# A minibinder against polyhydroxyalkanoic acid synthase

The target was polyhydroxyalkanoic acid synthase from Ignavibacteriota, possibly a single domain of it.

Target sequence: MSRIKKQFQTKYKADELKNWVSAELLPNPMLSQAINQAAWNGYDLFLDTKIGKGNIIIRDYLVDIDFELNFIGSMASKTIEDTLDQEFKKLESKK

Starting binder: SEVEELLEELRENAPNAIEMLGLFEKFLAERNFSDEEIREAVRKFYDFLLSQLSEEERERMKEQAERDSEEEIEEVLEELSQ

Backbone model:
Amino acid sequence: MSRIKKQFQTKYKADELKNWVSAELLPNPMLSQAINQAAWNGYDLFLDTKIGKGNIIIRDYLVDIDFELNFIGSMASKTIEDTLDQEFKKLESKK
Amino acid sequence: SEVEELLEELRENAPNAIEMLGLFEKFLAERNFSDEEIREAVRKFYDFLLSQLSEEERERMKEQAERDSEEEIEEVLEELSQ
Repeated sequence: MSRIKKQFQTKYKADELKNWVSAELLPNPMLSQAINQAAWNGYDLFLDTKIGKGNIIIRDYLVDIDFELNFIGSMASKTIEDTLDQEFKKLESKK
Repeated sequence: SEVEELLEELRENAPNAIEMLGLFEKFLAERNFSDEEIREAVRKFYDFLLSQLSEEERERMKEQAERDSEEEIEEVLEELSQ
């Protein structure tokens, strides 16, 4: 079973990152149509999706993603990682 | 069959596996398949996905694919029984 474990350093505080995750990251078509359950506990997000299960942990200046991929997710793992990299690049390129 | 025609279309157009799953689920929702037809269709879909992998990857992932296909079948059949 494949796993995505990535940390993204950002210039934003946790409240800003939580808003961005909800408003911009999760609605990405590669992610949004697959979500079965999304549950916030403070700045920790649990996701149960058609591509796998995992957590997004938000802190000041840091987003930690730890996601265990099922078969579909494992086949698409490069696309998922590229999508995450692109979204965080867009976030950080805003001036 | 309609299922095999869909799978051939996916092979030729080569979307990623997430888009393939979405198209496949929409295909099932738009038709009136029996329970047995759904079981066969889902198993064929996962076998098709496995066929996209190298021999080494197929051996490594086939047990996971089988488990996931059976879970998908149960989810689809439960949803349609409403």

Every structure and outcome described here was predicted by computation, and none was measured in a laboratory.

## The surface around target Phe71

With Gln64Leu and Asp68Gln in the binder, the target was predicted to be engaged far worse than by the starting design. Gln64 had rested against target Met1 and Phe71, while Asp68 had touched Phe71 and hydrogen-bonded to its backbone. The mutant could not be placed reliably on the target. Losing a short, charged hydrogen-bond acceptor may have mattered, although the two substitutions were not separated.

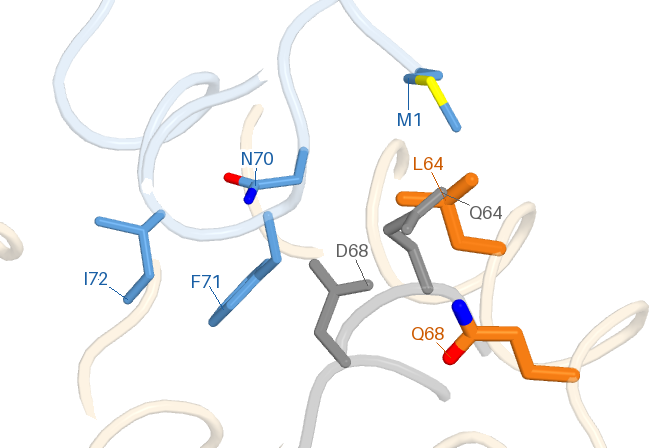
Gln64Leu and Asp68Gln laid onto the earlier pose near target Met1, Asn70, Phe71 and Ile72, with old side chains gray, new ones orange and target residues blue. These views use one predicted model apiece and draw its polar contacts as dashes; the discussion ignores those that don't recur across predictions.

The predicted effect of Leu21Pro and Leu53Ile on binding was strongly negative. Leu21, in helix 2, had lain against target Lys50 and Ile72, and the loop residue Leu53 against target Phe71 and Met75. No dependable complex emerged. Proline lacks the amide hydrogen that a helix needs, making it the likelier culprit.

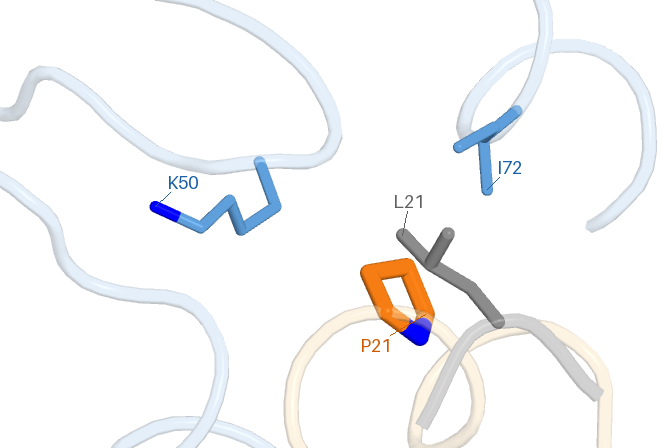
Leu21Pro beside target Lys50 and Ile72.

Met61Ser with Glu72Leu, both in helix 4, was a predicted improvement on the starting design. Ser61 still touched target Phe71, and Leu72 reached target Lys50, where the glutamate had found no lasting partner. Leucine plausibly suited the hydrocarbon stem of that lysine.

Elsewhere, binder Leu49 gained target Ile72, and binder Glu75 formed a hydrogen bond to target Asn36. Binder Asp68 shifted its packing from target Phe71 to Asn70 but kept its backbone hydrogen bond, while binder Leu53 left target Met75. Both substitutions were carried forward, and this mutant became the current lead.

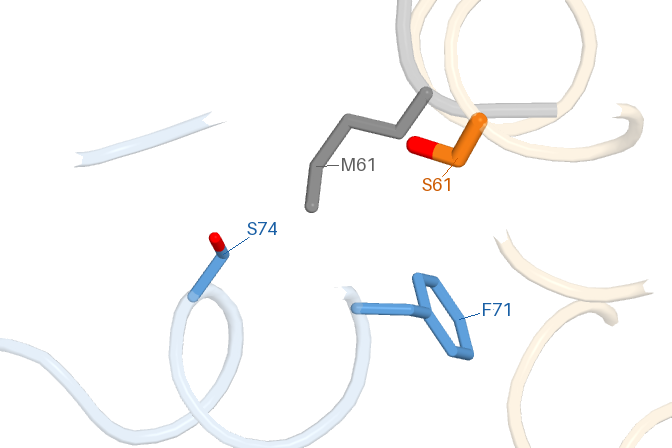
Met61Ser beside target Phe71 and Ser74.

With Tyr46Trp and Leu49Phe in place, the modelled engagement was far worse than the current lead's. Both original helix 3 residues had contacted target Phe71 and Ile72, and Leu49 also reached Met75. The mutant had no trustworthy binding position, perhaps because enlarging both side chains overfilled a snug hydrophobic contact.

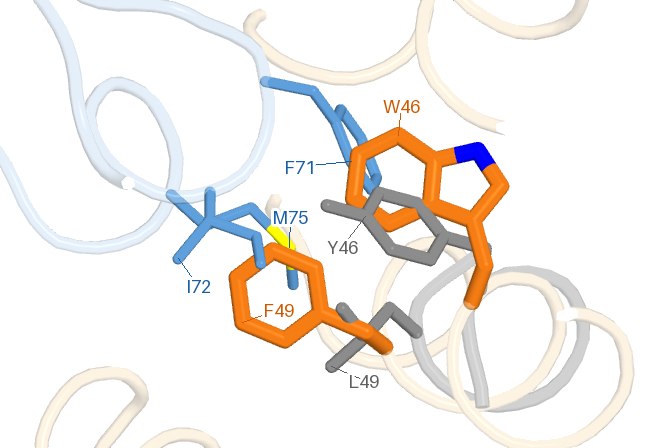
Tyr46Trp and Leu49Phe laid onto the earlier pose near target Phe71, Ile72 and Met75.

The computed effect of Glu19Asp and Ser61Thr on binding was about neutral, and the lead was retained. Shortening Glu19 reduced its contact with target Met30 to a graze of Met30 and Gln33, while Thr61 met target Phe71 as serine had. Both positions appeared to tolerate conservative change.

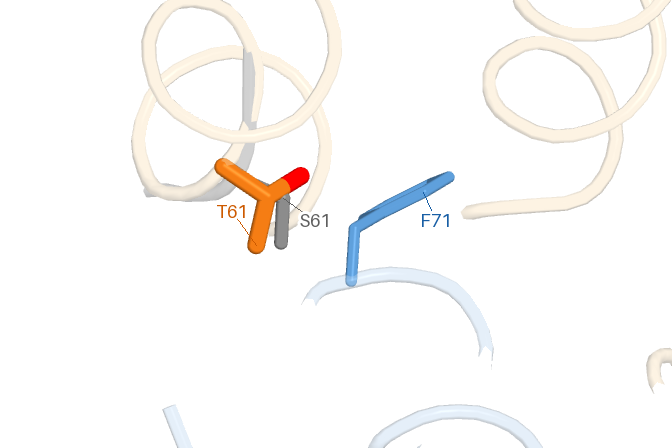
Ser61Thr beside target Phe71.

Gly22Ala with Leu49Phe was a predicted regression from the current lead. Ala22, like the glycine, only brushed target Gln33, and Phe49 kept the leucine's partners, target Phe71, Ile72 and Met75, so the contacts did not explain the decline. Since Phe49 was accommodated here, the earlier loss of a defined complex probably involved Trp46, alone or in combination.

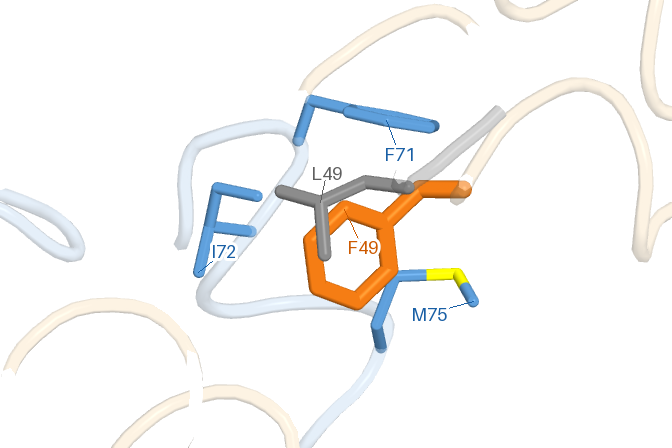
Leu49Phe beside target Phe71, Ile72 and Met75.

Carrying Phe45Arg, Leu49Val and Asp68Gln, the binder was expected to engage the target far worse than the current lead. Its placement became uncertain. Phe45 had only skimmed target Ile72, but arginine brought charge near that nonpolar patch, valine shortened the reach toward target Phe71 and Met75, and glutamine replaced the aspartate bonded to the Phe71 backbone. Any of these could have contributed.

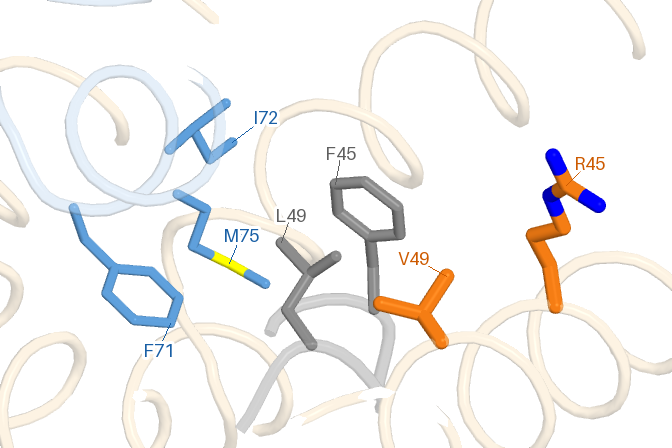
Phe45Arg and Leu49Val laid onto the earlier pose near target Phe71, Ile72 and Met75.

## Helices 3 and 4 across target Phe71, Lys50 and Asn36

The effect of Leu53Ala and Glu79Lys on predicted binding was negative. Ala53 no longer reached target Phe71. In the lead, Glu79 had formed a salt bridge with target Lys50, whereas Lys79 set one positive charge beside another. Repulsion may explain why the nearby contacts of binder Leu72 with target Lys50 and binder Glu75 with target Asn36 also vanished. Target Asn70 was now touched by binder Gln64 instead of Asp68.

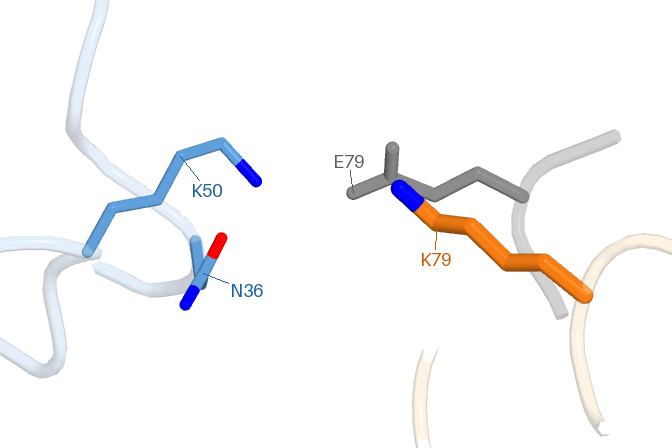
Glu79Lys beside target Asn36 and Lys50.

The mutant combining Leu49Gln, Asp68Arg and Glu75Thr fell far behind the current lead in prediction. No credible arrangement with the target was found. Glutamine put a polar amide where leucine had met target Phe71, Ile72 and Met75, and arginine could not take over the aspartate's role as an acceptor. Threonine also replaced the hydrogen-bond partner of target Asn36, leaving the cause unresolved.

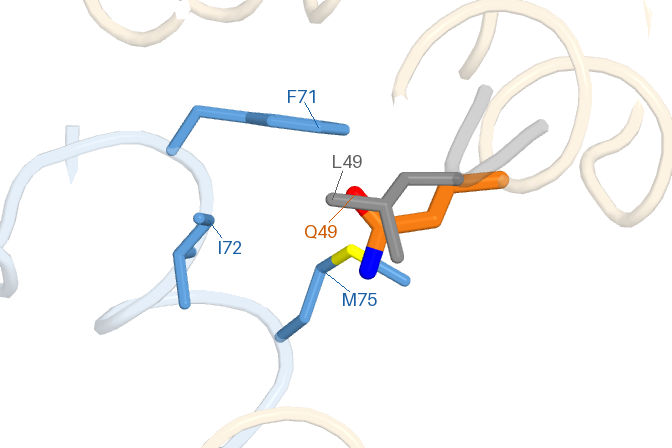
Leu49Gln laid onto the earlier pose near target Phe71, Ile72 and Met75.

With Ala65Trp and Asp68Ser in place, the target was predicted to be engaged far worse than by the current lead. Ala65 had sat directly against target Phe71, with Asp68 bonded to that residue's backbone. The complex lost definition, possibly because tryptophan needed more room than alanine had occupied, or because serine was a poor substitute for the carboxylate.

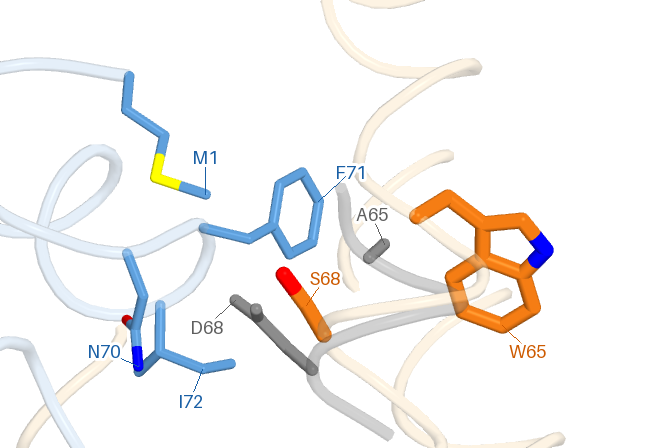
Ala65Trp and Asp68Ser beside target Met1, Asn70, Phe71 and Ile72.

Leu72Gly and Glu75Leu had a negative effect on modelled binding. Glycine gave up the contact with target Lys50, and Leu75 lay against target Asn36 without the glutamate's hydrogen bond. Glycine also tends to destabilize helices, so position 72 may have cost both packing and rigidity.

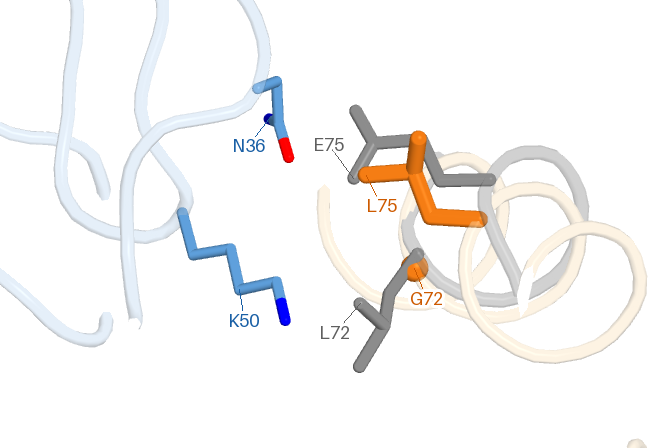
Leu72Gly and Glu75Leu beside target Asn36 and Lys50.

Tyr46Thr, Ala65Asp and Asp68Asn together were a large predicted regression from the current lead. All three original residues had contacted target Phe71, and the mutant could not be positioned with confidence. Threonine removed an aromatic surface, Asp65 introduced charge where alanine had met the target's ring, and Asn68 kept the aspartate's shape without its charge. Each change plausibly weakened the same site.

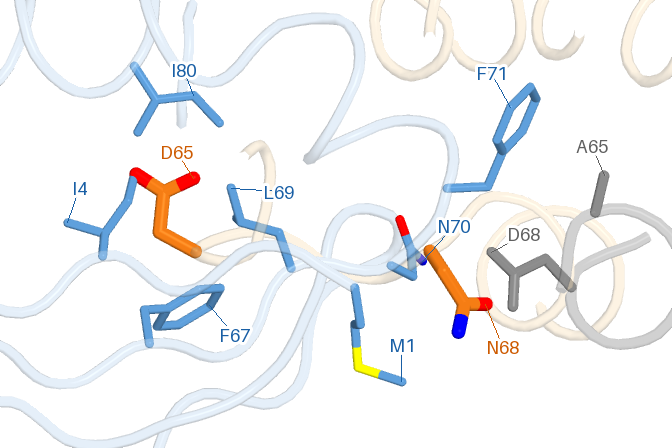
Ala65Asp and Asp68Asn laid onto the earlier pose near target residues including Met1, Asn70 and Phe71.

With Tyr46Phe, Ser61Gln and Glu79Arg, computed engagement was worse than the current lead's. Phe46 still met target Phe71 and Ile72, and Gln61 still met Phe71. Arg79, however, replaced the salt bridge to target Lys50 with a like charge. Binder Leu49, Leu72 and Glu75 lost target Ile72, Lys50 and Asn36, respectively. The resemblance to the Lys79 mutant pointed toward charge repulsion.

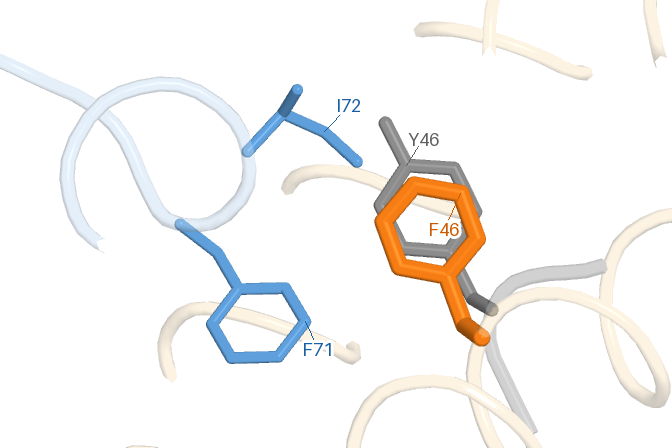
Tyr46Phe beside target Phe71 and Ile72.

## Target Met30, Lys50 and the neighboring hydrophobic surface

The expected effect of Asn16Tyr, Glu25Asp and Leu50Asn on binding was strongly negative. The loop residue Asn16 had only grazed target Met30 and Thr79, Glu25 had lain along target Lys50 in a salt bridge, and binder Leu50 had touched target Phe71. No reliable complex remained. A polar residue against Phe71 was a plausible cause, though the shorter acid and the bulkier loop could not be excluded.

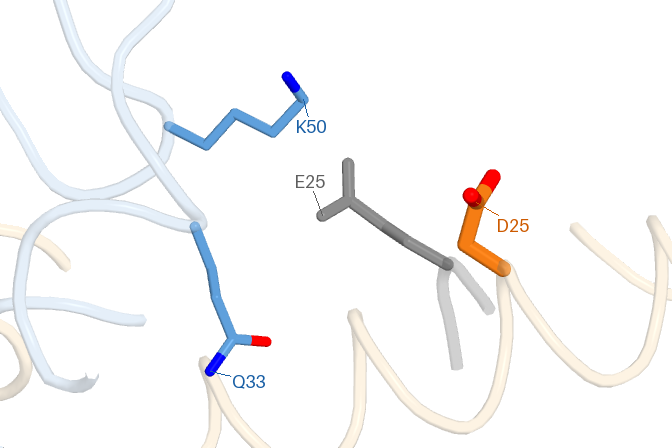
Glu25Asp laid onto the earlier pose near target Gln33 and Lys50.

Ile18Leu with Glu25Lys, both in helix 2, marked a predicted step down from the current lead. Ile18 had contacted target Met30, Ile51, Ala76 and Ile80. Leucine kept the first two but exchanged the others for Gln33 and Ala34. Lys25 lost the salt bridge and scarcely reached target Lys50, and binder Leu49, Leu72 and Glu75 again lost target Ile72, Lys50 and Asn36. Positive charge near Lys50 once more seemed unfavorable.

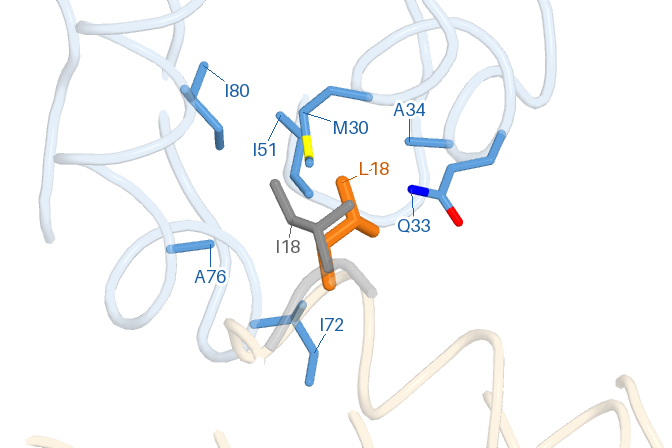
Ile18Leu among target residues including Met30, Ile51, Ala76 and Ile80.

With Ile18Val, Glu75Val and Ser81Asn in place, the target was predicted to be engaged better than by the current lead. Val18 retained only target Met30, Val75 traded the hydrogen bond to target Asn36 for simple packing, and position 81 had no persistent target contact before or after. These contacts did not explain the gain, and no single substitution could be credited. All three were carried into the new lead.

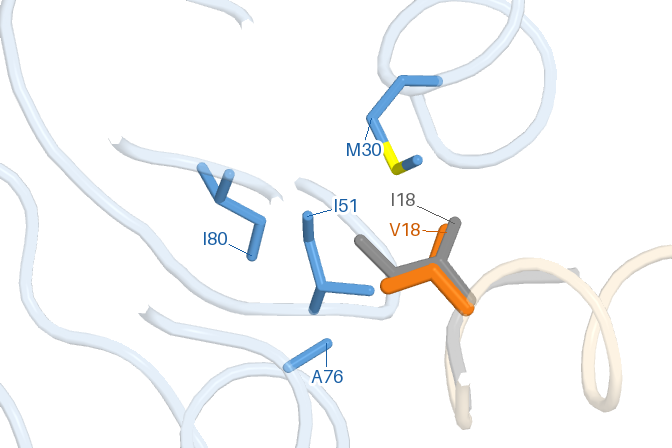
Ile18Val beside target Met30, Ile51, Ala76 and Ile80.

The modelled effect of Glu25Met and Glu71Asp on binding was roughly neutral, so neither was adopted. Met25 stayed against target Lys50 without a salt bridge, and binder Asp71 lost the glutamate's faint contact with target Lys53. A long, uncharged side chain thus seemed adequate at position 25, perhaps because it could still cover the lysine's stem.

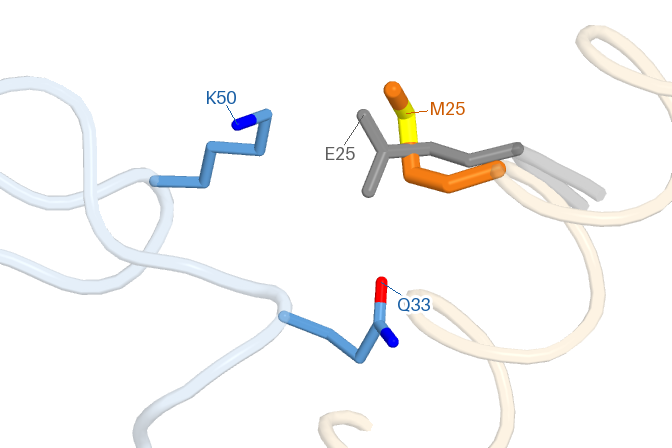
Glu25Met beside target Gln33 and Lys50.

Leu49Asn with Leu53Arg was a large predicted regression from the current lead. Asn49 still touched target Phe71, Ile72 and Met75, while Arg53 contacted Met75 instead of Phe71. Binder Val18 gained target Ala76, and binder Phe45 settled against target Ile72. Proximity was evidently not enough: polar groups on this hydrophobic surface probably gave up water without finding compensating partners.

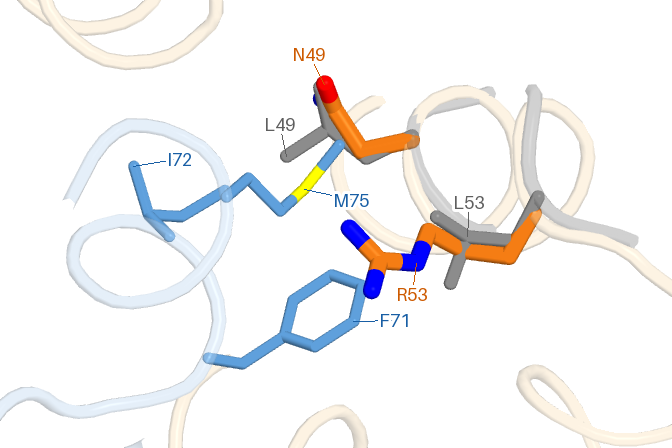
Leu49Asn and Leu53Arg beside target Phe71, Ile72 and Met75.

## The interface as a whole

The best design overall carried Ile18Val, Met61Ser, Glu72Leu, Glu75Val and Ser81Asn. It was predicted to bind better than the starting design, with a confidently modelled interface.

Final binder: SEVEELLEELRENAPNAVEMLGLFEKFLAERNFSDEEIREAVRKFYDFLLSQLSEEERERSKEQAERDSEELIEVVLEELNQ

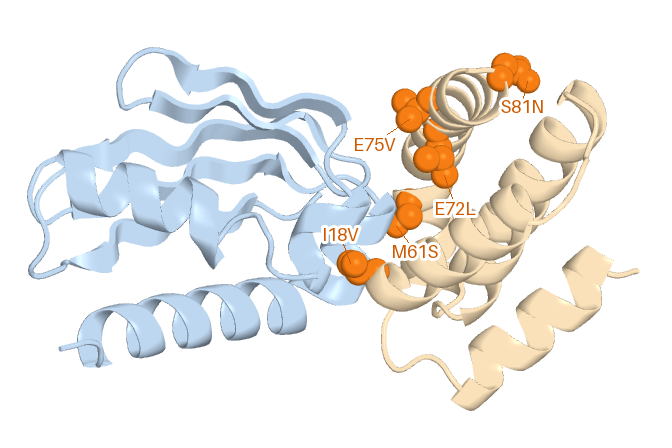
The final complex, with the target pale blue, the binder pale orange and side chains that differ from the start as orange spheres.

The predictions favored a largely nonpolar cradle for target Phe71, Ile72 and Met75. It was built from an aromatic residue at binder position 46, leucines at 21, 49, 50 and 53, and alanines at 17 and 65, with serine or threonine tolerated at 61. Binder Asp68 hydrogen-bonded to the Phe71 backbone, and every mutant replacing it fared far worse, although always alongside other substitutions.

Around target Lys50, the predictions favored Leu72, Glu79 and either glutamate or methionine at binder position 25. Valines at 18 and 75 sufficed against target Met30 and Asn36. The changes they disfavored, all inferred from combined substitutions, were positive charge near Lys50, polar residues in place of the cradle's leucines, tryptophan at 46 or 65, and proline or glycine at the helical contact positions 21 and 72.